The target was a carrier domain-containing protein from *Alkalilimnicola ehrlichii*, possibly a single domain of it, and the binder was a nanobody.

Target sequence: MYVAPRNPTEERIAALWQELLNVEKVGVYDNFFQVGGNSLIASRLLYRIHDVFEVELPLSQLFEATTVAAIAEMVEEQILREVDALSEHEAEALVD

Starting nanobody: QVQLVESGGGSVQAGGSLRLSCAASGRTIDPMTMAWFRQAPGKERENVAVIAVLVGRAYYAESVKGRFTISRDNAKNTVYLQMNSLKPEDTAVYYCAASTSVIGIMGRASGYDYWGQGTQVTVSS

Here is the predicted structure of the unmutated complex.
Amino acid sequence: MYVAPRNPTEERIAALWQELLNVEKVGVYDNFFQVGGNSLIASRLLYRIHDVFEVELPLSQLFEATTVAAIAEMVEEQILREVDALSEHEAEALVD
Amino acid sequence: QVQLVESGGGSVQAGGSLRLSCAASGRTIDPMTMAWFRQAPGKERENVAVIAVLVGRAYYAESVKGRFTISRDNAKNTVYLQMNSLKPEDTAVYYCAASTSVIGIMGRASGYDYWGQGTQVTVSS
Repeated sequence: MYVAPRNPTEERIAALWQELLNVEKVGVYDNFFQVGGNSLIASRLLYRIHDVFEVELPLSQLFEATTVAAIAEMVEEQILREVDALSEHEAEALVD
Repeated sequence: QVQLVESGGGSVQAGGSLRLSCAASGRTIDPMTMAWFRQAPGKERENVAVIAVLVGRAYYAESVKGRFTISRDNAKNTVYLQMNSLKPEDTAVYYCAASTSVIGIMGRASGYDYWGQGTQVTVSS
């Protein structure tokens, strides 16, 4: 069953899947490996996720969390962790 | 071309409130971080507040914490700065800024690629 992206994070990840897999639509619960994904494309996806979101996910994560929805949750959780860590160190503003 | 446009500045007595708005005009790249900076006469530009767009998490300079609130319109890349309990030392030109970087540029002006022209806020005693 097709479920369209529900938030900006899912939209961006679905767009990466569309580009890498050369497909018109990606549902957020579609299985990466059943819609044309393989280990080579998975490595490219993880690179693009790092490029877009500045988040590193290990390749093993795609074998456990194979959907746009699951990846989006992991990305957002990592972003929150990194932003919270930075707030502890960014008390004063820097000026150029 | 992406251009940020600030509005809502003005003059107010100490203890008062103002609400600044920042909107992108025309076609825009979806920014991942938006911020407010300010510059008082004779001082360097300083960060006031930052919002991480995807997760909605906000961060504030210590001098404004508890008094200012940064927020974002869910439907658009529009950012607001609600300024309460204003003090004369808040007098400055306030600038909106945006970056396509998700993290790591919080309080550093050099990390922002898109800037507005600024709006004057004057707080009199």

The site was mostly helical, joining an N-terminal patch and a short loop to the target's acidic C-terminal stretch. Residues are numbered sequentially along each chain, without an antibody scheme. All structures and outcomes were computed, and no affinity was measured. Each variant was built on and compared with the reference, the best design up to that point.

## Phenylalanine at 108

The first variant put phenylalanine in place of Arg108, a CDR3 residue that only grazed the target's Glu90. The result was a large predicted loss. No reliable binding arrangement emerged, and so marginal a contact did not explain why.

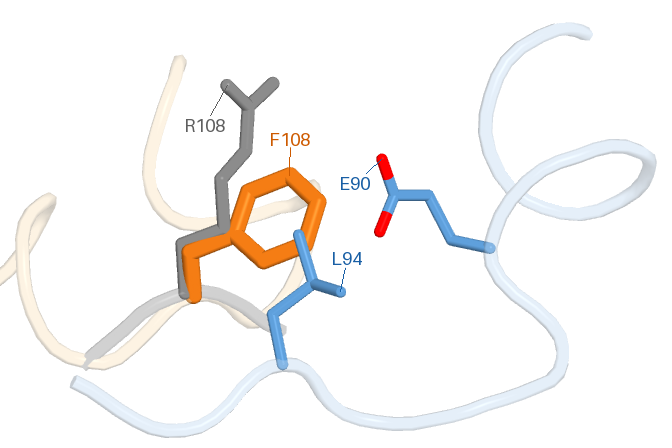
Phenylalanine in place of Arg108, laid onto the reference pose near target Glu90 and Leu94, with the old side chain gray, the new one orange and target residues blue. Dashes in these pictures mark polar contacts in a single prediction; the description keeps to bonds found in a majority of the models.

## Histidine at 109

Histidine was tried in place of Ala109, which lay in CDR3 without a lasting target contact. The swap was predicted to be harmless but brought no gain. Histidine found no partner either, while binder Ile103 lost its packing against target Ile79, and binder Met106 against Glu90.

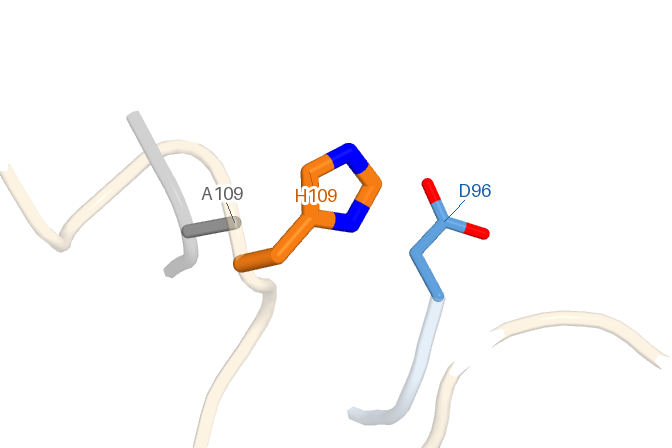
Histidine in place of Ala109, with target Asp96.

## Glutamine at 109

Glutamine in place of the same unengaged Ala109 scored level with the reference. It too made no regular contact, and binder Ile103 again left target Ile79. The position seemed to have room for larger, uncharged side chains.

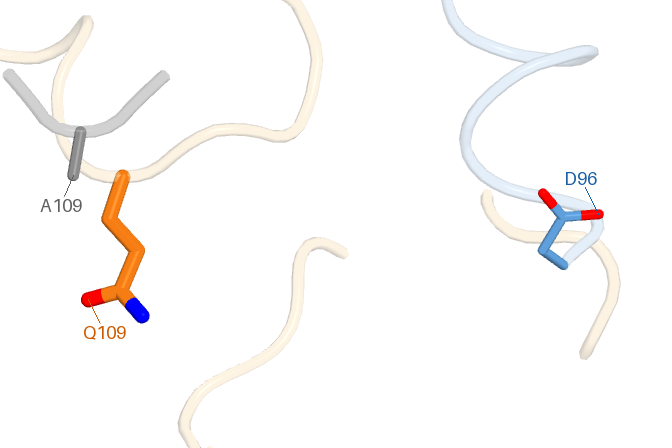
Glutamine in place of Ala109, with target Asp96.

## Lysine at 109

Lysine in place of Ala109 gave a predicted gain and became the reference. Although it had no consistent partner, the pose shifted. The binder's Asp30 and Pro31 gained backbone hydrogen bonds to target Arg12, whereas Val102 and Ile103 left target Ile79, and Ile103 lost its backbone bond to Glu54. Since histidine and glutamine had not helped, long-range attraction between lysine and the acidic target was a plausible cause.

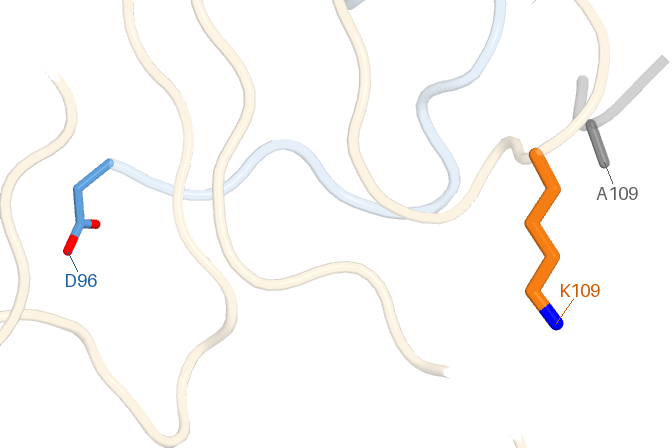
Lysine in place of Ala109, with target Asp96.

## Serine at 31 and histidine at 102

This variant combined serine in place of Pro31 in CDR1 with histidine in place of Val102 in CDR3. The proline had made a backbone hydrogen bond to target Arg12, and the valine had rested on target Val83 and Leu86. The pair scored far below the reference, and its placement was uncertain. Serine may have loosened CDR1, or histidine may have suited the nonpolar patch poorly; the effects could not be separated.

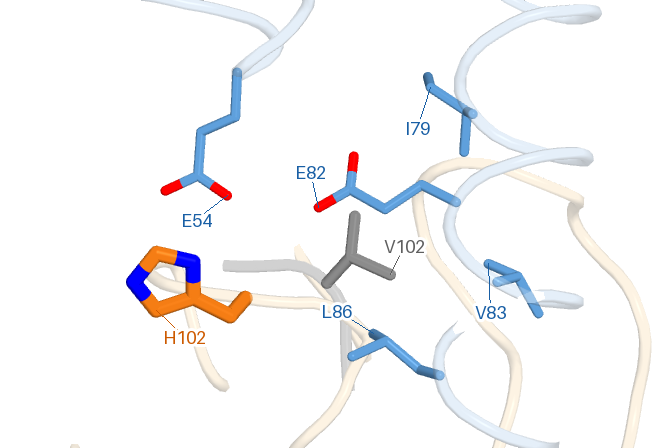
Histidine in place of Val102, laid onto the reference pose, with target Glu54, Ile79, Glu82, Val83 and Leu86.

## Tryptophan at 55

Tryptophan was introduced in place of the binder's Val55, which sat in CDR2 against target Glu76, Ile79 and Leu80. It was predicted to be highly damaging, and no dependable pose was found. A spot on the helix that fitted valine probably could not hold the much larger indole ring.

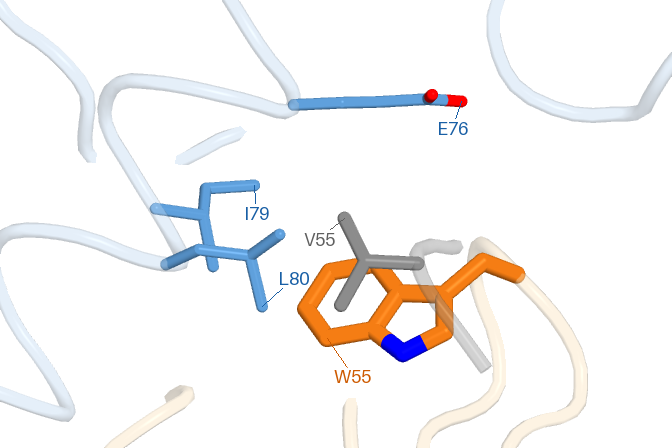
Tryptophan in place of binder Val55, with target Glu76, Ile79 and Leu80.

## Isoleucine at 101

Isoleucine in place of Ser101 altered a CDR3 residue that hydrogen-bonded to target Glu54. A large predicted loss followed, with no well-defined complex. Beyond removing a hydroxyl, the swap may have forced a branched, nonpolar group against the carboxylate or distorted the loop.

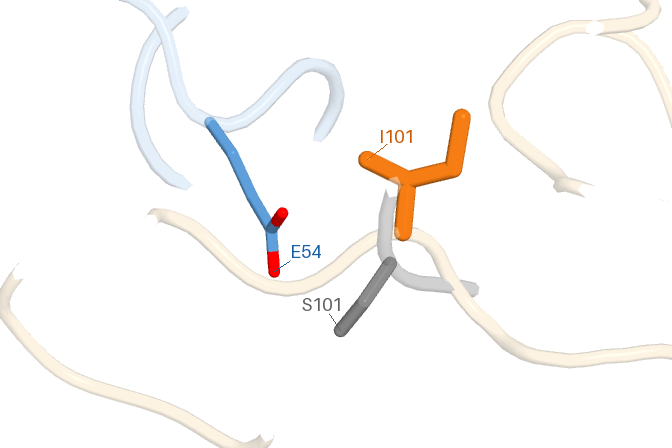
Isoleucine in place of Ser101, laid onto the reference pose, with target Glu54.

## Asparagine at 54 and tyrosine at 104

Asparagine in place of Leu54 in CDR2 came together with tyrosine in place of Gly104 in CDR3. The leucine had nestled against target Pro8, Arg12, Phe53 and Ile79, and the glycine's backbone had bonded to target Ser87. The combination was expected to hurt badly and could not be positioned with confidence. Either a polar amide on a largely hydrophobic patch or a ring where there had been no side chain could have been responsible.

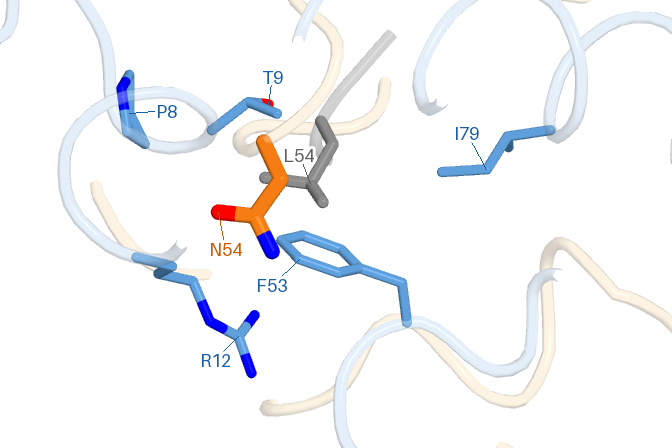
Asparagine in place of Leu54, with target Pro8, Thr9, Arg12, Phe53 and Ile79.

## Leucine at 31

Leucine was placed in CDR1 in place of Pro31, whose contact was the backbone bond to target Arg12. This variant scored above the reference and replaced it. Leu31 lay against target Arg12, Val52 and Phe53, and the pose moved again. Binder Thr28 gained a hydrogen bond to Arg12, and Val102 settled on target Phe53 and Glu54, while binder Asp30 gave up its backbone bond and packing with Arg12, and Met32 left Phe53. The longer aliphatic side chain probably covered nonpolar surface that proline could not reach.

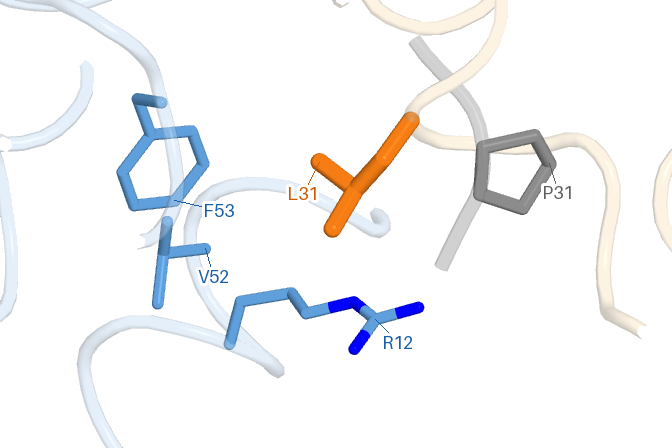
Leucine in place of Pro31, with target Arg12, Val52 and Phe53.

## Glycine at 105 and tyrosine at 107

Two CDR3 swaps were made at once: glycine in place of Ile105 and tyrosine in place of Gly107. Both old residues had brushed target Glu90, and Gly107 also Leu94. Together they were predicted to be advantageous, and both were carried forward.

Gly105 stayed peripheral, but Tyr107 packed against target Ser87, Glu90 and Leu94, with a hydrogen bond to Ser87 and a backbone bond to Glu90. Binder Met106 also reached Ser87, although binder Arg57 left Val83 and Ser101 lost its bond to Glu54. Tyrosine's ring and hydroxyl seemed suited to this partly polar surface, and glycine may have given the loop freedom to settle, but neither swap was tested alone.

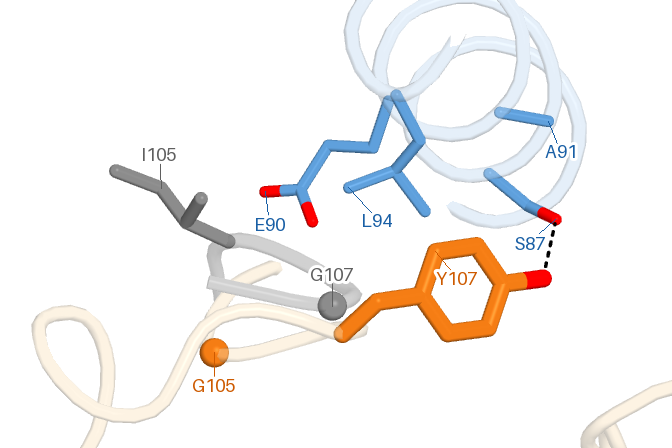
Tyrosine in place of Gly107 and glycine in place of Ile105, with target Ser87, Glu90, Ala91 and Leu94.

## Aspartate at 59

Aspartate was tested in place of Tyr59, a CDR2 residue that covered target Val83 and Ser87 and hydrogen-bonded to both the side chain and backbone of Asp84. The swap was predicted to be harmful. Asp59 kept only a faint contact with Ser87, and binder Ile103 lost its backbone bond to target Glu54. Aspartate was probably too short, and its charge unwelcome near Asp84.

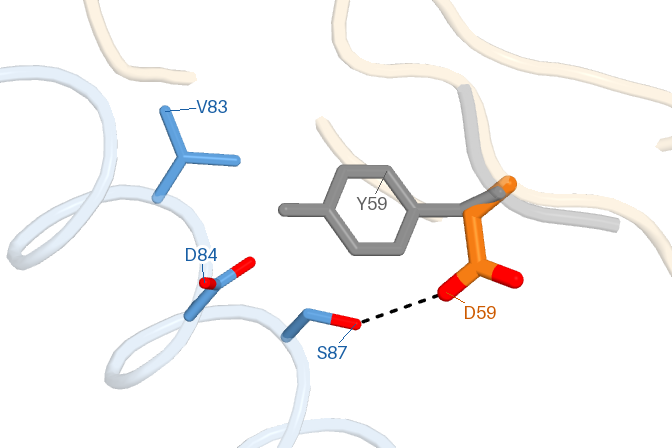
Aspartate in place of Tyr59, with target Val83, Asp84 and Ser87.

## Leucine at 105

Leucine in place of Gly105, which only skimmed target Glu90, scored below the reference. The leucine made little contact with target Leu86 or Glu90, and neighboring Met106 lost its packing on both. With Tyr107 present, bulk at 105 apparently disturbed the loop without adding useful surface.

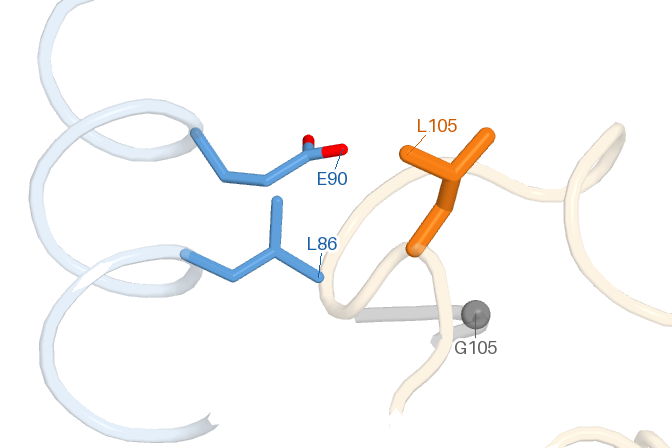
Leucine in place of Gly105, with target Leu86 and Glu90.

## Alanine at 102 and glycine at 106

Alanine in place of Val102 was paired with glycine in place of Met106, both in CDR3. The valine had contacted target Phe53, Glu54 and Ile79, and the methionine target Leu86, Ser87 and Glu90. The predicted loss was large. Ala102 kept only the valine's backbone bond to Glu54, and Gly106 scarcely met Glu90. Binder Ser101 regained its bond to Glu54, but Ile103 traded its backbone bond there for packing, and binder Leu54 left target Pro8. Stripping two nonpolar side chains was the likely cause, with the share of each unknown.

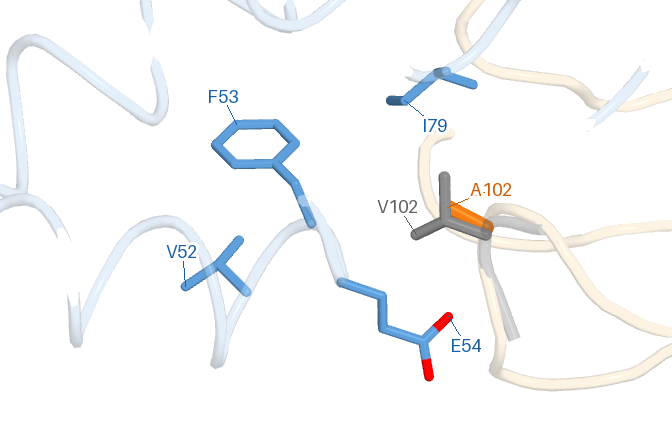
Alanine in place of Val102, with target Val52, Phe53, Glu54 and Ile79.

## Tyrosine at 108

Tyrosine was put in place of Arg108, which now lightly touched target Glu90 and Ala93. It was predicted to be tolerated, with no clear change, so arginine stayed. Tyr108 packed against target Glu90 and Leu94, perhaps offsetting the lost charge. Its contrast with phenylalanine could have reflected the hydroxyl or the swaps adopted in between.

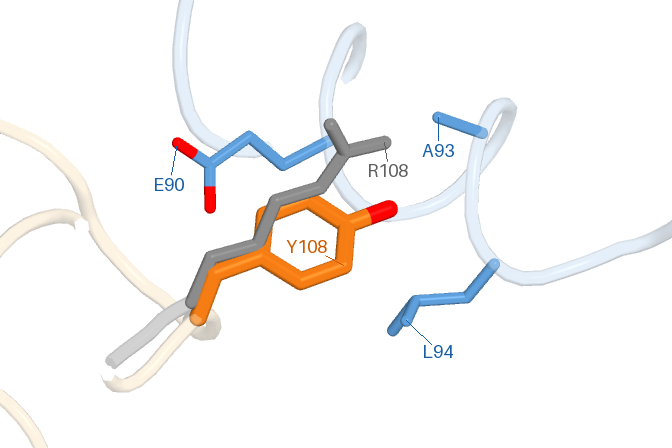
Tyrosine in place of Arg108, with target Glu90, Ala93 and Leu94.

## Tryptophan at 59 and aspartate at 104

Tryptophan in place of Tyr59 was combined with aspartate in place of Gly104. The tyrosine had engaged target Val83, Asp84 and Ser87, while the glycine now just reached Leu86. This variant scored far below the reference. Trp59 merely grazed Ser87, and Asp104 had no stable partner. Binder Arg57 regained target Val83, but Met106 left Leu86 and Ser87, and Ile103 lost its backbone bond to Glu54. The missing tyrosine bonds and an extra negative charge facing an acidic target could each have contributed.

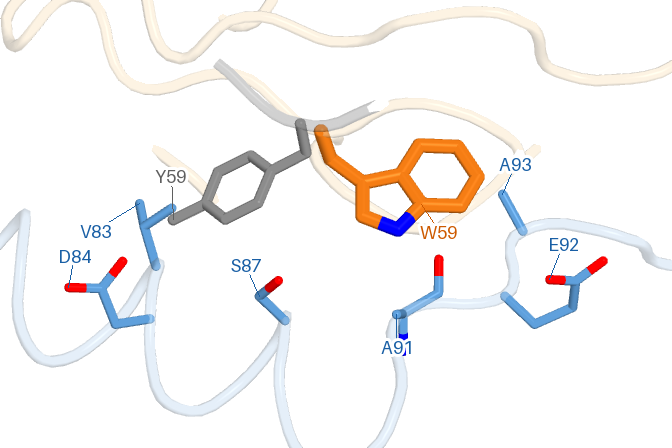
Tryptophan in place of Tyr59, with target Val83, Asp84, Ser87, Ala91, Glu92 and Ala93.

## Leucine at 57 and histidine at 103

Leucine in place of Arg57 in CDR2 accompanied histidine in place of Ile103 in CDR3. The arginine had lain on target Leu80 and formed a salt bridge with Asp84. The isoleucine had packed against target Ile79, Glu82 and Val83, with a backbone bond to Glu54. The pair was predicted to be very harmful. Leu57 touched Leu80 and Val83 but could make no salt bridge, and His103 bonded to Glu54 and Glu82 while abandoning Ile79 and Val83. The new contacts apparently could not replace the charge pair and hydrophobic packing, though neither swap could be blamed alone.

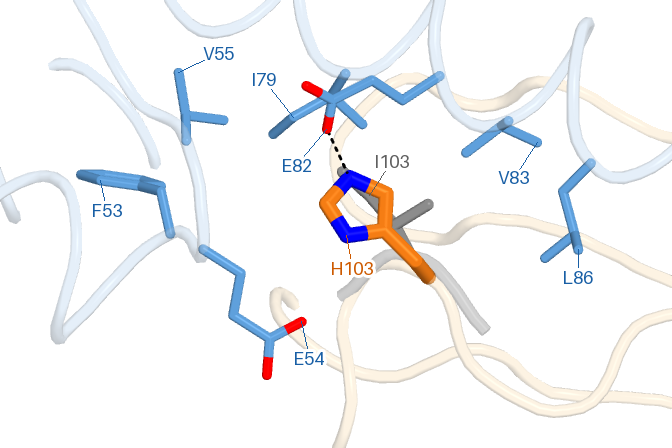
Histidine in place of Ile103, with target Phe53, Glu54, Val55, Ile79, Glu82, Val83 and Leu86.

## What the predictions favored

The best design carried Leu31, Gly105, Tyr107 and Lys109. It scored far above the starting nanobody, with a confidently modelled interface.

Best design: QVQLVESGGGSVQAGGSLRLSCAASGRTIDLMTMAWFRQAPGKERENVAVIAVLVGRAYYAESVKGRFTISRDNAKNTVYLQMNSLKPEDTAVYYCAASTSVIGGMYRKSGYDYWGQGTQVTVSS

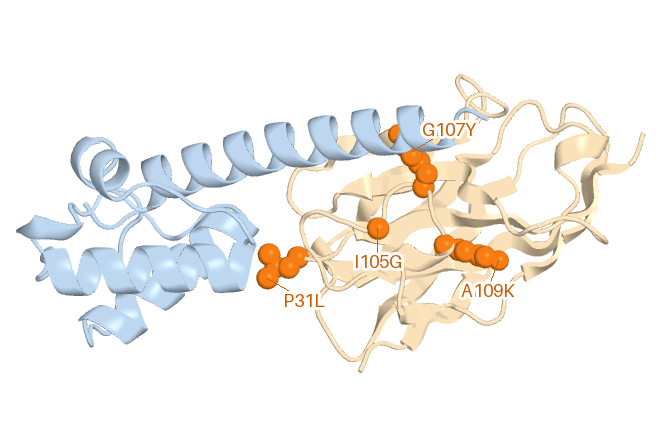
The final complex, with the target pale blue, the binder pale orange and side chains differing from the start as orange spheres.

The predictions favored aliphatic side chains over the target's nonpolar patches: the binder's Leu31 and Leu54 on Phe53, Val55 on Ile79 and Leu80, Val102 and Ile103 around Ile79, and Met106 on Leu86. Polar partners framed this core. The binder's Thr28 and Asp30 held target Arg12, Arg57 and Tyr59 held Asp84, and the CDR3 backbone bonded to Glu54. Binder Tyr107 extended the interface along target Ser87 to Leu94, with glycine preferred to leucine at 105, and lysine was favored at 109 despite making no lasting contact.

The predictions argued against tryptophan at binder position 55, isoleucine at 101, aspartate at 59 and, at least in the starting design, phenylalanine at 108. Paired swaps suggested, less directly, keeping Gly104 and the Arg57 salt bridge, and avoiding polar or truncated side chains in the hydrophobic core.